# Reshaping a minibinder against a GYD domain-containing protein

An arginine projects from a helix of the target, a GYD domain-containing protein from Gammaproteobacteria, placing a positive charge at the edge of a hydrophobic patch. An 81-residue minibinder with four helices lies across this site. All structures and binding effects described here are computed estimates, and none has been tested by experiment.

Target sequence: MLKKLALSIVVSFLFSSGWVVADEQVKNMKLYLMIGQPNSETWAGIVKNETDMSIDGRKGIEAMGGEMLGFYIGVGEMKNYAIVAFPDSFDVSRIVFTRAMQGVMDDIQFIEIMSTEKAQEVFKAINATQIGGNA

Starting binder sequence: NKLSKEQLQDIVIFLAFFVADNPGKEWVEKHPDKQKEKFRKLLESNGVEDIDKYIDIFDKVAEAKKNGEDAIKLIVKLLLN

A model of the two together, with the target as the first chain:
């Protein structure tokens, strides 16, 4: 609730300042679980330099028109996990393939996810369609 | 300055993640030549005409990261304003 309120306030402020095409971003954001697997050289540098990758990672996602809602390190998996949102018009596969060119990650995936509240809206719509408009 | 939407997205993705993945000054000092050549190949494969302009931007972004400056803000200023 507080996170959604803060997001709504930020988007409204950007609309007022004219920074973004706000209606499309507000209405057409997709939510993803982004899974990254840095290679061993990258991990060695992260540990040596005590790097918080989420700082510039968040700024980078925002520069692309997205939002980072959380960033986590997999304790037993040598992977990182982020909850990110991008406009529906943003093709996340460009991130995957461009990152493959850079050679610092062994893998990166985007898994589209939705909130339980959004899922309930889908369930209600399915039930209305399958009932054939009996309601 | 006449990038397509897709060319610009790819350039911004490359530079932002180069900055974000870079675990600090030492990493930038040791890897920029390899990443700069990969960036050049990205520019070439995308048919970007003024390649030297974007290579200069890469160098500025790498220097900003090396110096502890806000390299993402610089990407936004030079490419997205």
């Amino acid at each position: 609730m507080l996170k959604k309120l803060a997001l709504s306030i930020v988007v409204s402020f950007l609309f007022s300042s004219g920074w973004v095409v706000a209606d499309e971003q507000v209405k057409n954001m997709k939510l993803y679980l982004m899974i990254g697997q840095p290679n061993s050289e990258t991990w060695a540098g992260i540990v040596k330099n005590e790097t918080d990758m989420s700082i510039d990672g968040r700024k980078g996602i925002e520069a692309m028109g997205g939002e980072m809602l959380g960033f986590y390190i997999g304790v037993g998996e040598m992977k990182n996990y982020a909850i990110v949102a991008f406009p529906d018009s943003f093709d996340v596969s460009r991130i995957v393939f461009t990152r493959a060119m850079q050679g610092v990650m062994d893998d990166i995936q985007f898994i589209e996810i939705m909130s339980t509240e959004k899922a309930q809206e889908v369930f209600k719509a399915i039930n209305a369609t399958q009932i054939g408009g009996n309601a | 300055n006449k990038l397509s939407k897709e060319q610009l997205q790819d350039i911004v993705i490359f530079l932002a993640f180069f900055v974000a993945d870079n675990p600090g000054k030492e990493w930038v000092e040791k890897h920029p030549d390899k990443q700069k050549e990969k960036f050049r190949k990205l520019l070439e494969s995308n048919g970007v005409e003024d390649i030297d302009k974007y290579i200069d931007i890469f160098d500025k972004v790498a220097e900003a990261k090396k110096n502890g400056e806000d390299a993402i803000k610089l990407i936004v200023k030079l490419l997205l304003n």

The binder's first helix lays I13, F14 and F17 over a target surface that includes M64, I95 and T98, with D10 and D21 meeting target arginines on either side. Its second helix reaches target E41, K48 and Q102, while the later helices approach target D56 through A63. Each round mutates the running best, initially this starting design, and is compared with it.

## Round 1: D10→N

Binder D10, in the first helix, forms a salt bridge with target R94. Asparagine has nearly the same shape but no charge.

The D10→N variant is predicted to bind far less strongly, and it is dropped. The model no longer places the binder reliably, so its new contacts cannot be read. The likely inference is that R94 needs a negative partner here and a neutral amide is not enough.

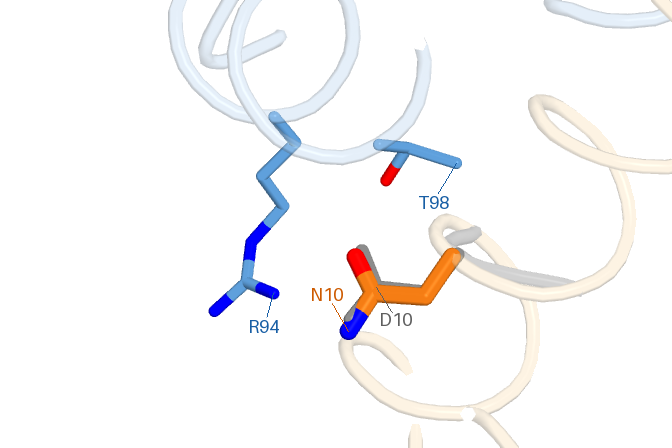
D10→N, overlaid on the earlier design's pose near target R94 and T98, with the old side chain gray, the new one orange and target residues blue. These views use one predicted model apiece and draw its polar contacts as dashes; a bond that most other predictions lack is treated as absent in the text.

## Round 2: A20→I

Binder A20, late in the first helix, rests its methyl group against target D56.

With the running best as the baseline, A20→I raises predicted affinity and is carried forward. Isoleucine keeps the D56 contact and also reaches target G57. Glycine has no side chain, so it plausibly leaves a hollow that a larger hydrophobic group can fill. Elsewhere, binder D70 settles against target K59, while binder L80 leaves target A63.

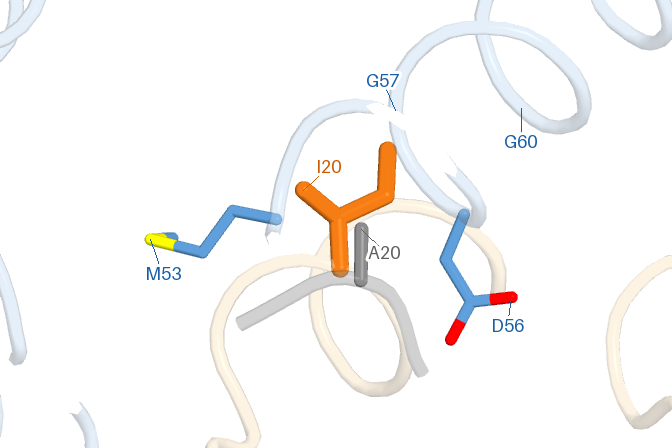
A20→I beside target M53, D56, G57 and G60.

## Round 3: E6→L

Binder E6, early in the first helix, lies against target R94 without forming a salt bridge.

As for E6→L, the binder ends up binding worse in the prediction, and E6 stays. Leucine still touches R94, so the contacts alone do not explain the decline. Glutamate may contribute a looser electrostatic attraction to the arginine that leucine cannot.

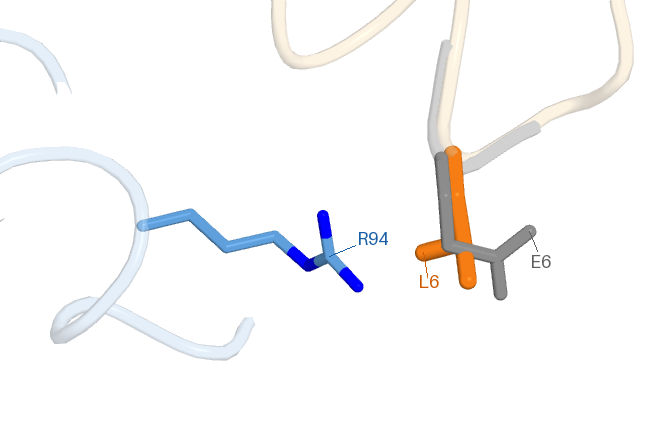
E6→L beside target R94.

## Round 4: D21→A

Binder D21, at the far end of the first helix, makes a salt bridge with target R99 and touches target V104.

What D21→A does to modeled binding is weaken it severely, and the mutation is discarded. No dependable arrangement of the complex emerges. Alanine can neither pair with R99 nor fill the same space, which suggests that this aspartate helps fix the helix on the target.

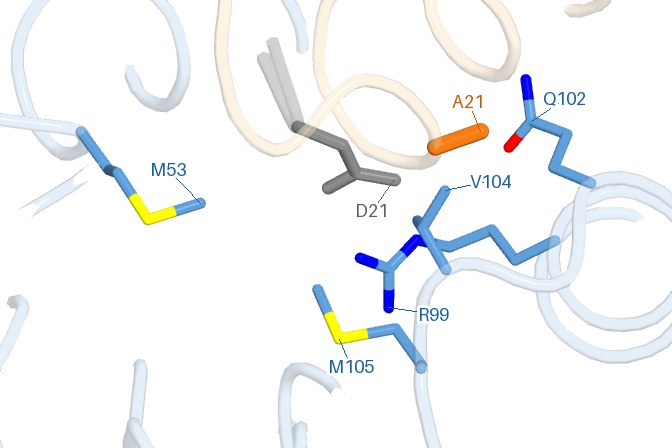
D21→A, overlaid on the earlier design's pose near target M53, R99, Q102, V104 and M105.

## Round 5: K38→R

In the running best, K38 of the binder's second helix hydrogen-bonds to the backbone of target M101 and Q102 and leans against Q102.

The K38→R variant is expected to bind much less strongly, so lysine remains. Arginine retains its interactions with Q102 but loses the bond to M101. These residues end a target helix, where exposed backbone carbonyls welcome a positive group. Lysine's compact tip may fit among them better than arginine's broad, flat one.

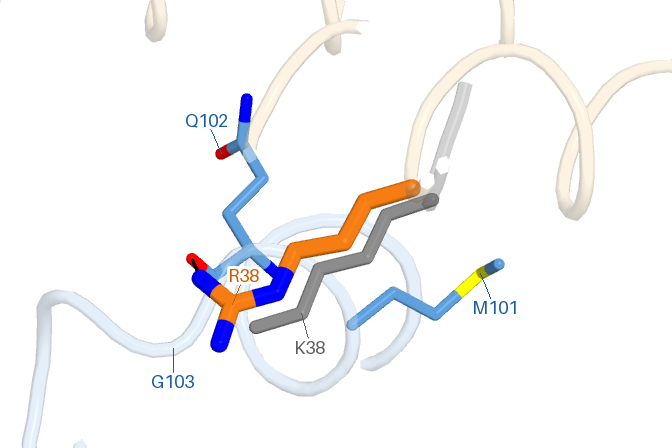
K38→R beside target M101, Q102 and G103.

## Round 6: P23→I

Binder P23 sits in the loop between the first two helices. It nestles against target G45 and I46, and its backbone hydrogen-bonds to target T51.

Relative to the running best, P23→I sharply lowers predicted affinity and is rejected. Isoleucine touches target T42 and V104 instead, and all of proline's contacts disappear. Binder D70 also moves away from the like-charged target D56, but any relief is insufficient. Proline's ring probably holds the loop in a shape that suits this surface.

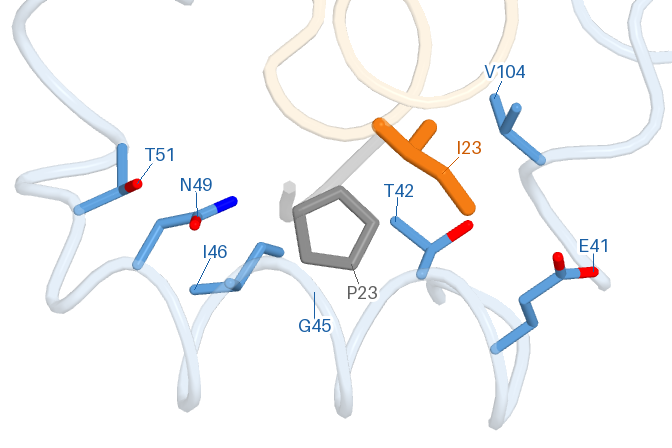
P23→I among target E41, T42, G45, I46, N49, T51 and V104.

## Round 7: K38→H

Binder K38, with its hydrogen bonds to the target backbone at M101 and Q102, now becomes the shorter, mostly neutral histidine.

With K38→H, the modeled binder ends up binding far worse, and lysine again stays. Histidine keeps the bond to M101 and still touches Q102, but loses the bond to the Q102 backbone. Arginine and histidine thus give up different bonds, suggesting that lysine's advantage lies in engaging both residues at once.

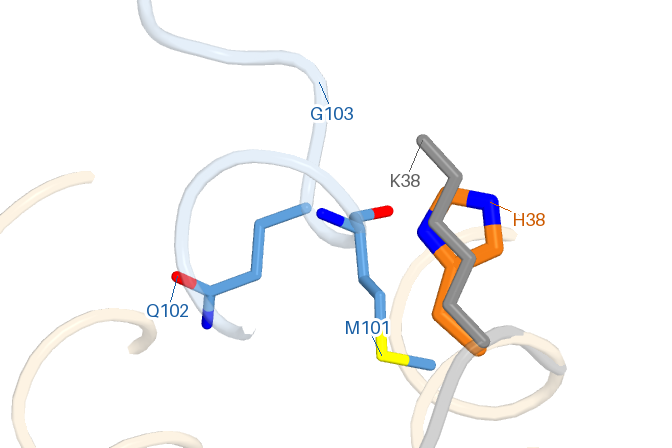
K38→H beside target M101, Q102 and G103.

## Round 8: F14→G

Binder F14, midway along the first helix, spreads its ring over target T98 and Q102, while its backbone hydrogen-bonds to Q102.

The predicted effect of F14→G is to weaken binding greatly, and it is not kept. The backbone bond survives, but the ring's contacts vanish, and binder I72 loses touch with target D56. Lost hydrophobic burial is a likely cause, although glycine may also destabilize the helix.

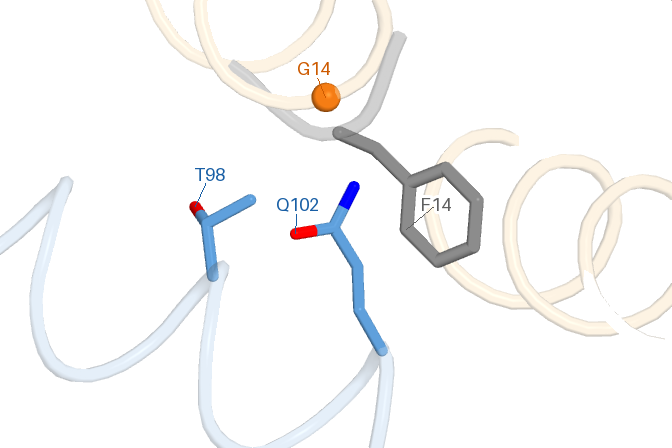
F14→G beside target T98 and Q102.

## Round 9: D10→S + F18→Y + D21→E

All three mutations fall in the binder's first helix. D10 pairs with target R94, F18 only grazes target Q102, and D21 pairs with target R99 while touching V104.

The D10→S + F18→Y + D21→E variant is predicted to bind far less strongly and is set aside. Its position on the target is too uncertain to assign contacts. Serine removes the charge at position 10, which could suffice given round 1, but the mutations are not separated. This round cannot tell whether Y18 or the longer acid E21 would be tolerated alone.

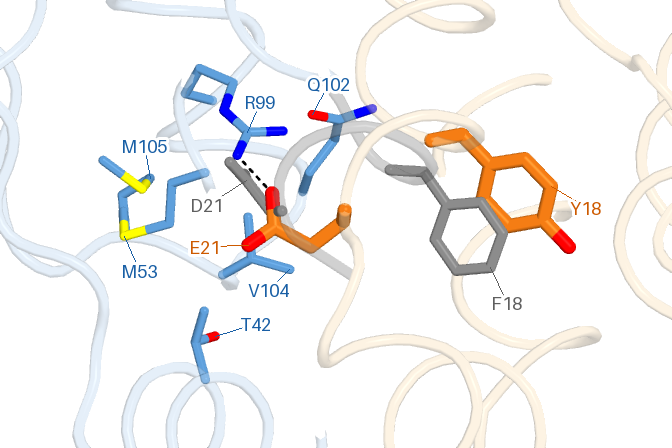
D21→E and F18→Y near target T42, M53, R99, Q102, V104 and M105.

## Round 10: F17→H + D21→S + I72→L

Binder F17 covers target M64, I95 and R99, and binder D21 supplies the salt bridge to R99. I72, in the binder's fourth helix, lies against target D56, K59 and G60.

Against the running best, F17→H + D21→S + I72→L lowers computed affinity steeply, and none is retained. Again the model cannot settle on a bound arrangement. Loss of the D21 charge echoes round 4, and polar histidine seems ill suited to a hydrophobic patch, but no single mutation can be blamed.

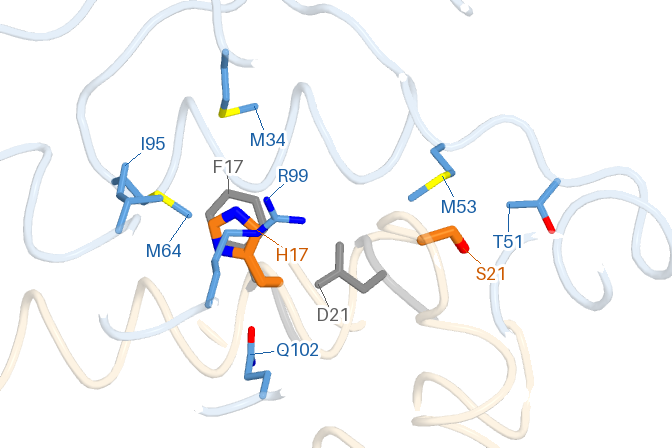
F17→H and D21→S, overlaid on the earlier design's pose near target M34, T51, M53, M64, I95, R99 and Q102.

## Round 11: D33→P

Binder D33 lies in the second helix and has no persistent contact with the target.

As for D33→P, the binder ends up binding better in the prediction, and this variant becomes the running best. Proline makes no lasting target contact either, but nearby residues shift. Binder P23 now rests against target T42 and T51, and binder W27 trades target V104 for A44. Proline restricts the backbone and may reposition this segment, so any benefit appears to be indirect.

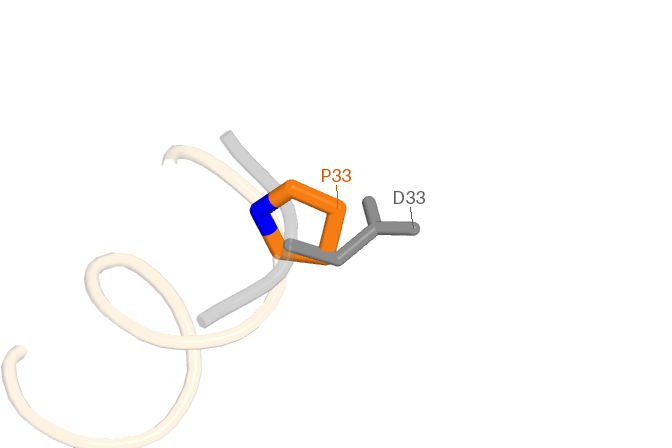
D33→P, with no target residue close enough to be drawn.

## Round 12: D10→P

Binder D10, the salt-bridge partner of target R94, is replaced with proline within the first helix.

What D10→P does to predicted binding is weaken it drastically, so aspartate stays. Proline only brushes R94. The arginine instead forms a salt bridge with binder E6 and hydrogen bonds with Q9 and the E6 backbone, yet these do not compensate. Binder D21 also loses target M105, and binder W27 loses target A44. Proline may distort the helix, but the missing negative charge is common to every replacement tried here.

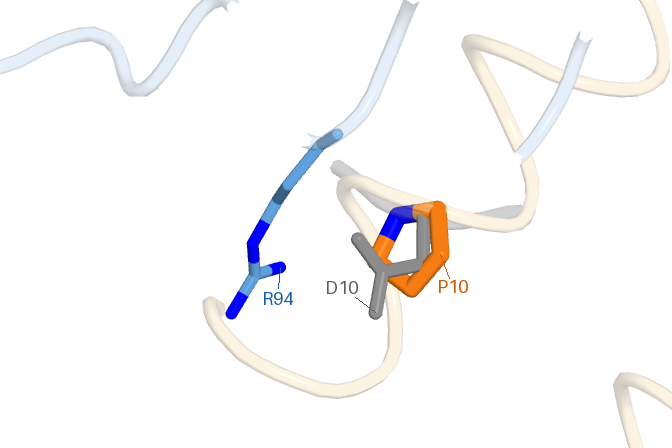
D10→P beside target R94.

## Round 13: I20→V

Binder I20 touches target D56 and G57. Valine keeps its branched shape but is one carbon smaller.

The I20→V variant is expected to bind less strongly, and isoleucine is retained. Like the original alanine, valine touches D56 without reaching G57. Contacts from binder D21, P23 and W27 to target M105, T42 and A44, respectively, also lapse. Taken together, the three side chains suggest that reaching G57 is what makes isoleucine useful.

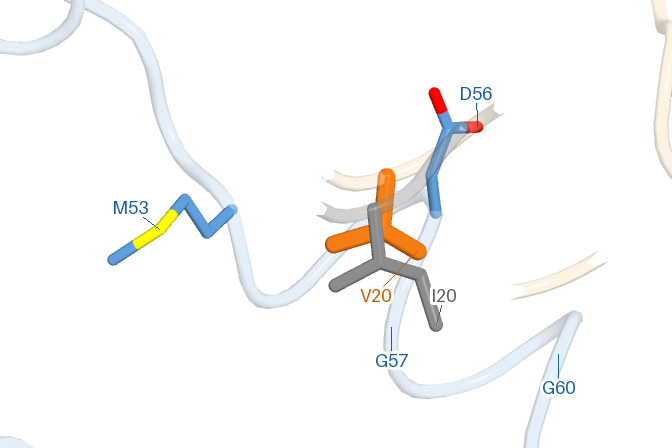
I20→V beside target M53, D56, G57 and G60.

## Round 14: K65→H

Binder K65, in the third helix, forms a salt bridge with target D56.

With the running best as the baseline, K65→H leaves predicted affinity about level, and the running best is unchanged. Histidine makes only glancing contact with D56. This salt bridge therefore seems dispensable, perhaps because water competes effectively for both charges.

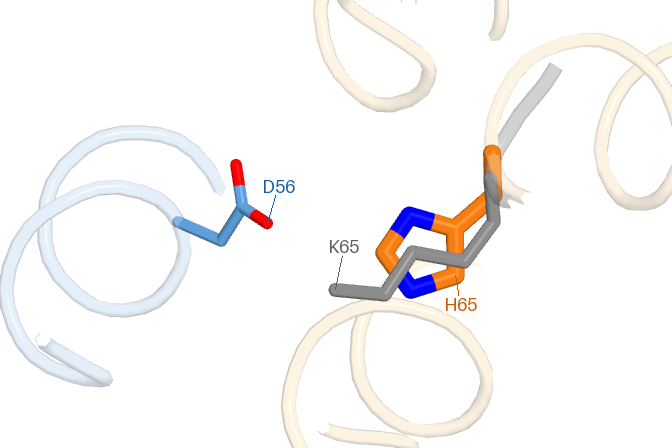
K65→H beside target D56.

## Round 15: E26→D + P32→A + K65→H

In the binder's second helix, E26 forms a salt bridge with target K48, while P32 has no regular target contact. Binder K65 again starts out paired with target D56.

With E26→D + P32→A + K65→H, the binder ends up binding better in the model, and all three are carried forward. The shorter D26 preserves the salt bridge, A32 stays clear of the target, and H65 just skims D56. Binder P23 gains contact and a backbone hydrogen bond with target N49, and binder W27 meets target K48. Meanwhile, binder V19, D21 and P23 lose target D56, M105 and T42, respectively.

Because K65→H alone changed little, the gain may involve the second-helix mutations reseating the neighboring loop. Neither can be credited individually.

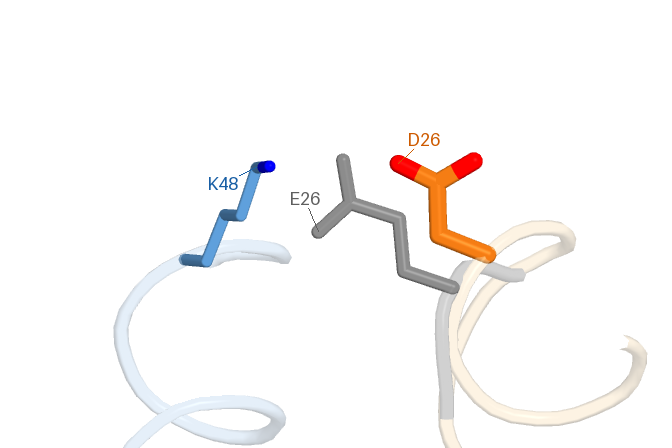
E26→D beside target K48.

## Round 16: S4→T + W27→E + K53→Y

Binder S4, in the opening loop, and K53, in the third helix, make no sustained target contacts. Binder W27 lies across target E41, A44, G45 and K48 and hydrogen-bonds to the E41 backbone.

What S4→T + W27→E + K53→Y does to predicted binding is leave it roughly as is, and the set is not adopted. T4 and Y53 remain off the interface. E27 touches target G45 and hydrogen-bonds to N49, while binder P23 loses its contacts with G45 and I46 and its bond to N49. The contacts do not explain why these losses cost so little, although the new hydrogen bond or the other mutations may offset them.

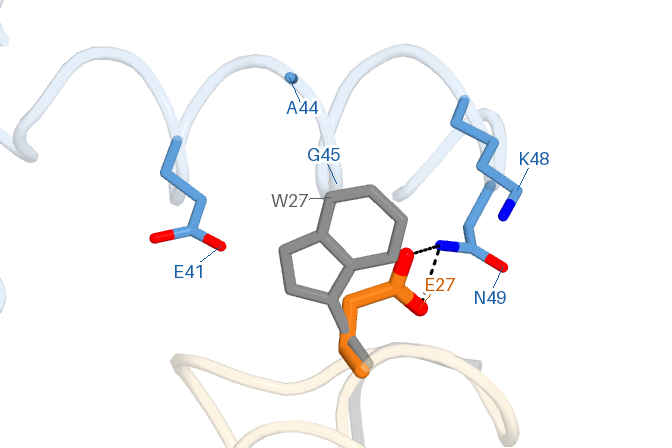
W27→E among target E41, A44, G45, K48 and N49.

## Round 17: K73→E

Binder K73, in the fourth helix, has no stable contact with the target. Glutamate reverses its charge.

The K73→E variant is predicted to bind about as strongly, and it is not carried forward. E73 likewise stays off the target, although binder L80 regains contact with target A63. Charge at this position appears to matter little.

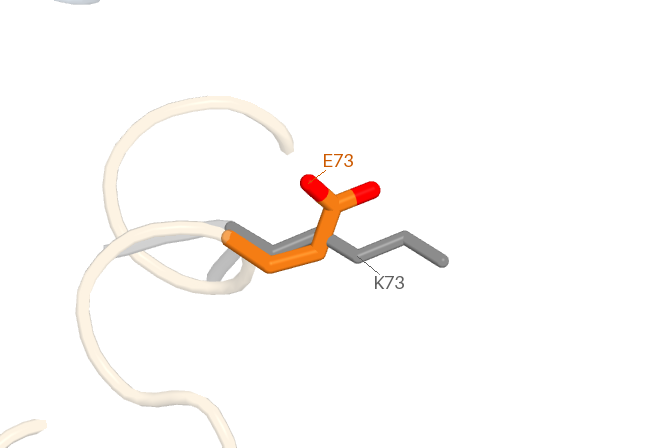
K73→E, with no target residue near enough to be drawn.

## The resulting design

The best design overall comes from round 15 and carries A20→I + E26→D + P32→A + D33→P + K65→H. It is predicted to bind far better than the starting design, with a confidently modeled interface.

Final binder sequence: NKLSKEQLQDIVIFLAFFVIDNPGKDWVEKHAPKQKEKFRKLLESNGVEDIDKYIDIFDKVAEAHKNGEDAIKLIVKLLLN

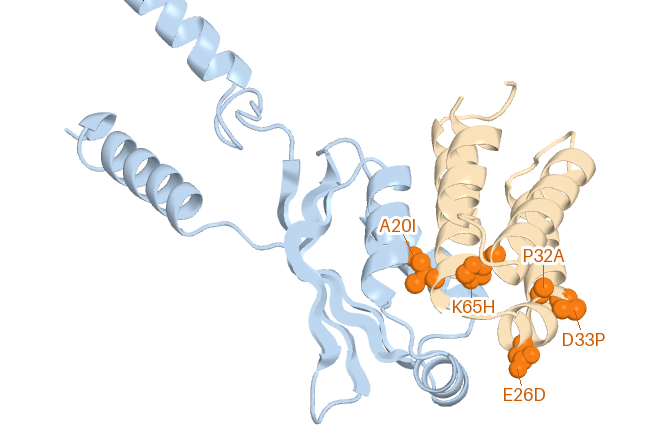
The whole final complex, with the target pale blue, the binder pale orange and side chains that differ from the start as orange spheres.

## What this target wants from a binder

The predictions favor a helix with a hydrophobic center flanked by acids. Binder D10 and D21 pair with target R94 and R99, and E6 is preferred to leucine beside R94. Between the aspartates, F14 covers target T98 and Q102, while I13 and F17 cover M64 and I95, although those two binder residues were not tested alone. Position 20 favors isoleucine, which reaches target G57.

Beyond that helix, the models favor proline at 23 against target G45 and I46, and lysine at 38 against the backbone around target Q102. Proline at 33 appears to help without touching the target. Either acid at 26 can pair with target K48, and positions 65 and 73 tolerate the substitutions tried, as does 27 in combination.

The changes to avoid, by these predictions, are neutralizing either anchoring aspartate, stripping away the ring at 14, shrinking I20, and assuming that a similar charge or hydrophobicity can replace the particular shape of K38 or P23.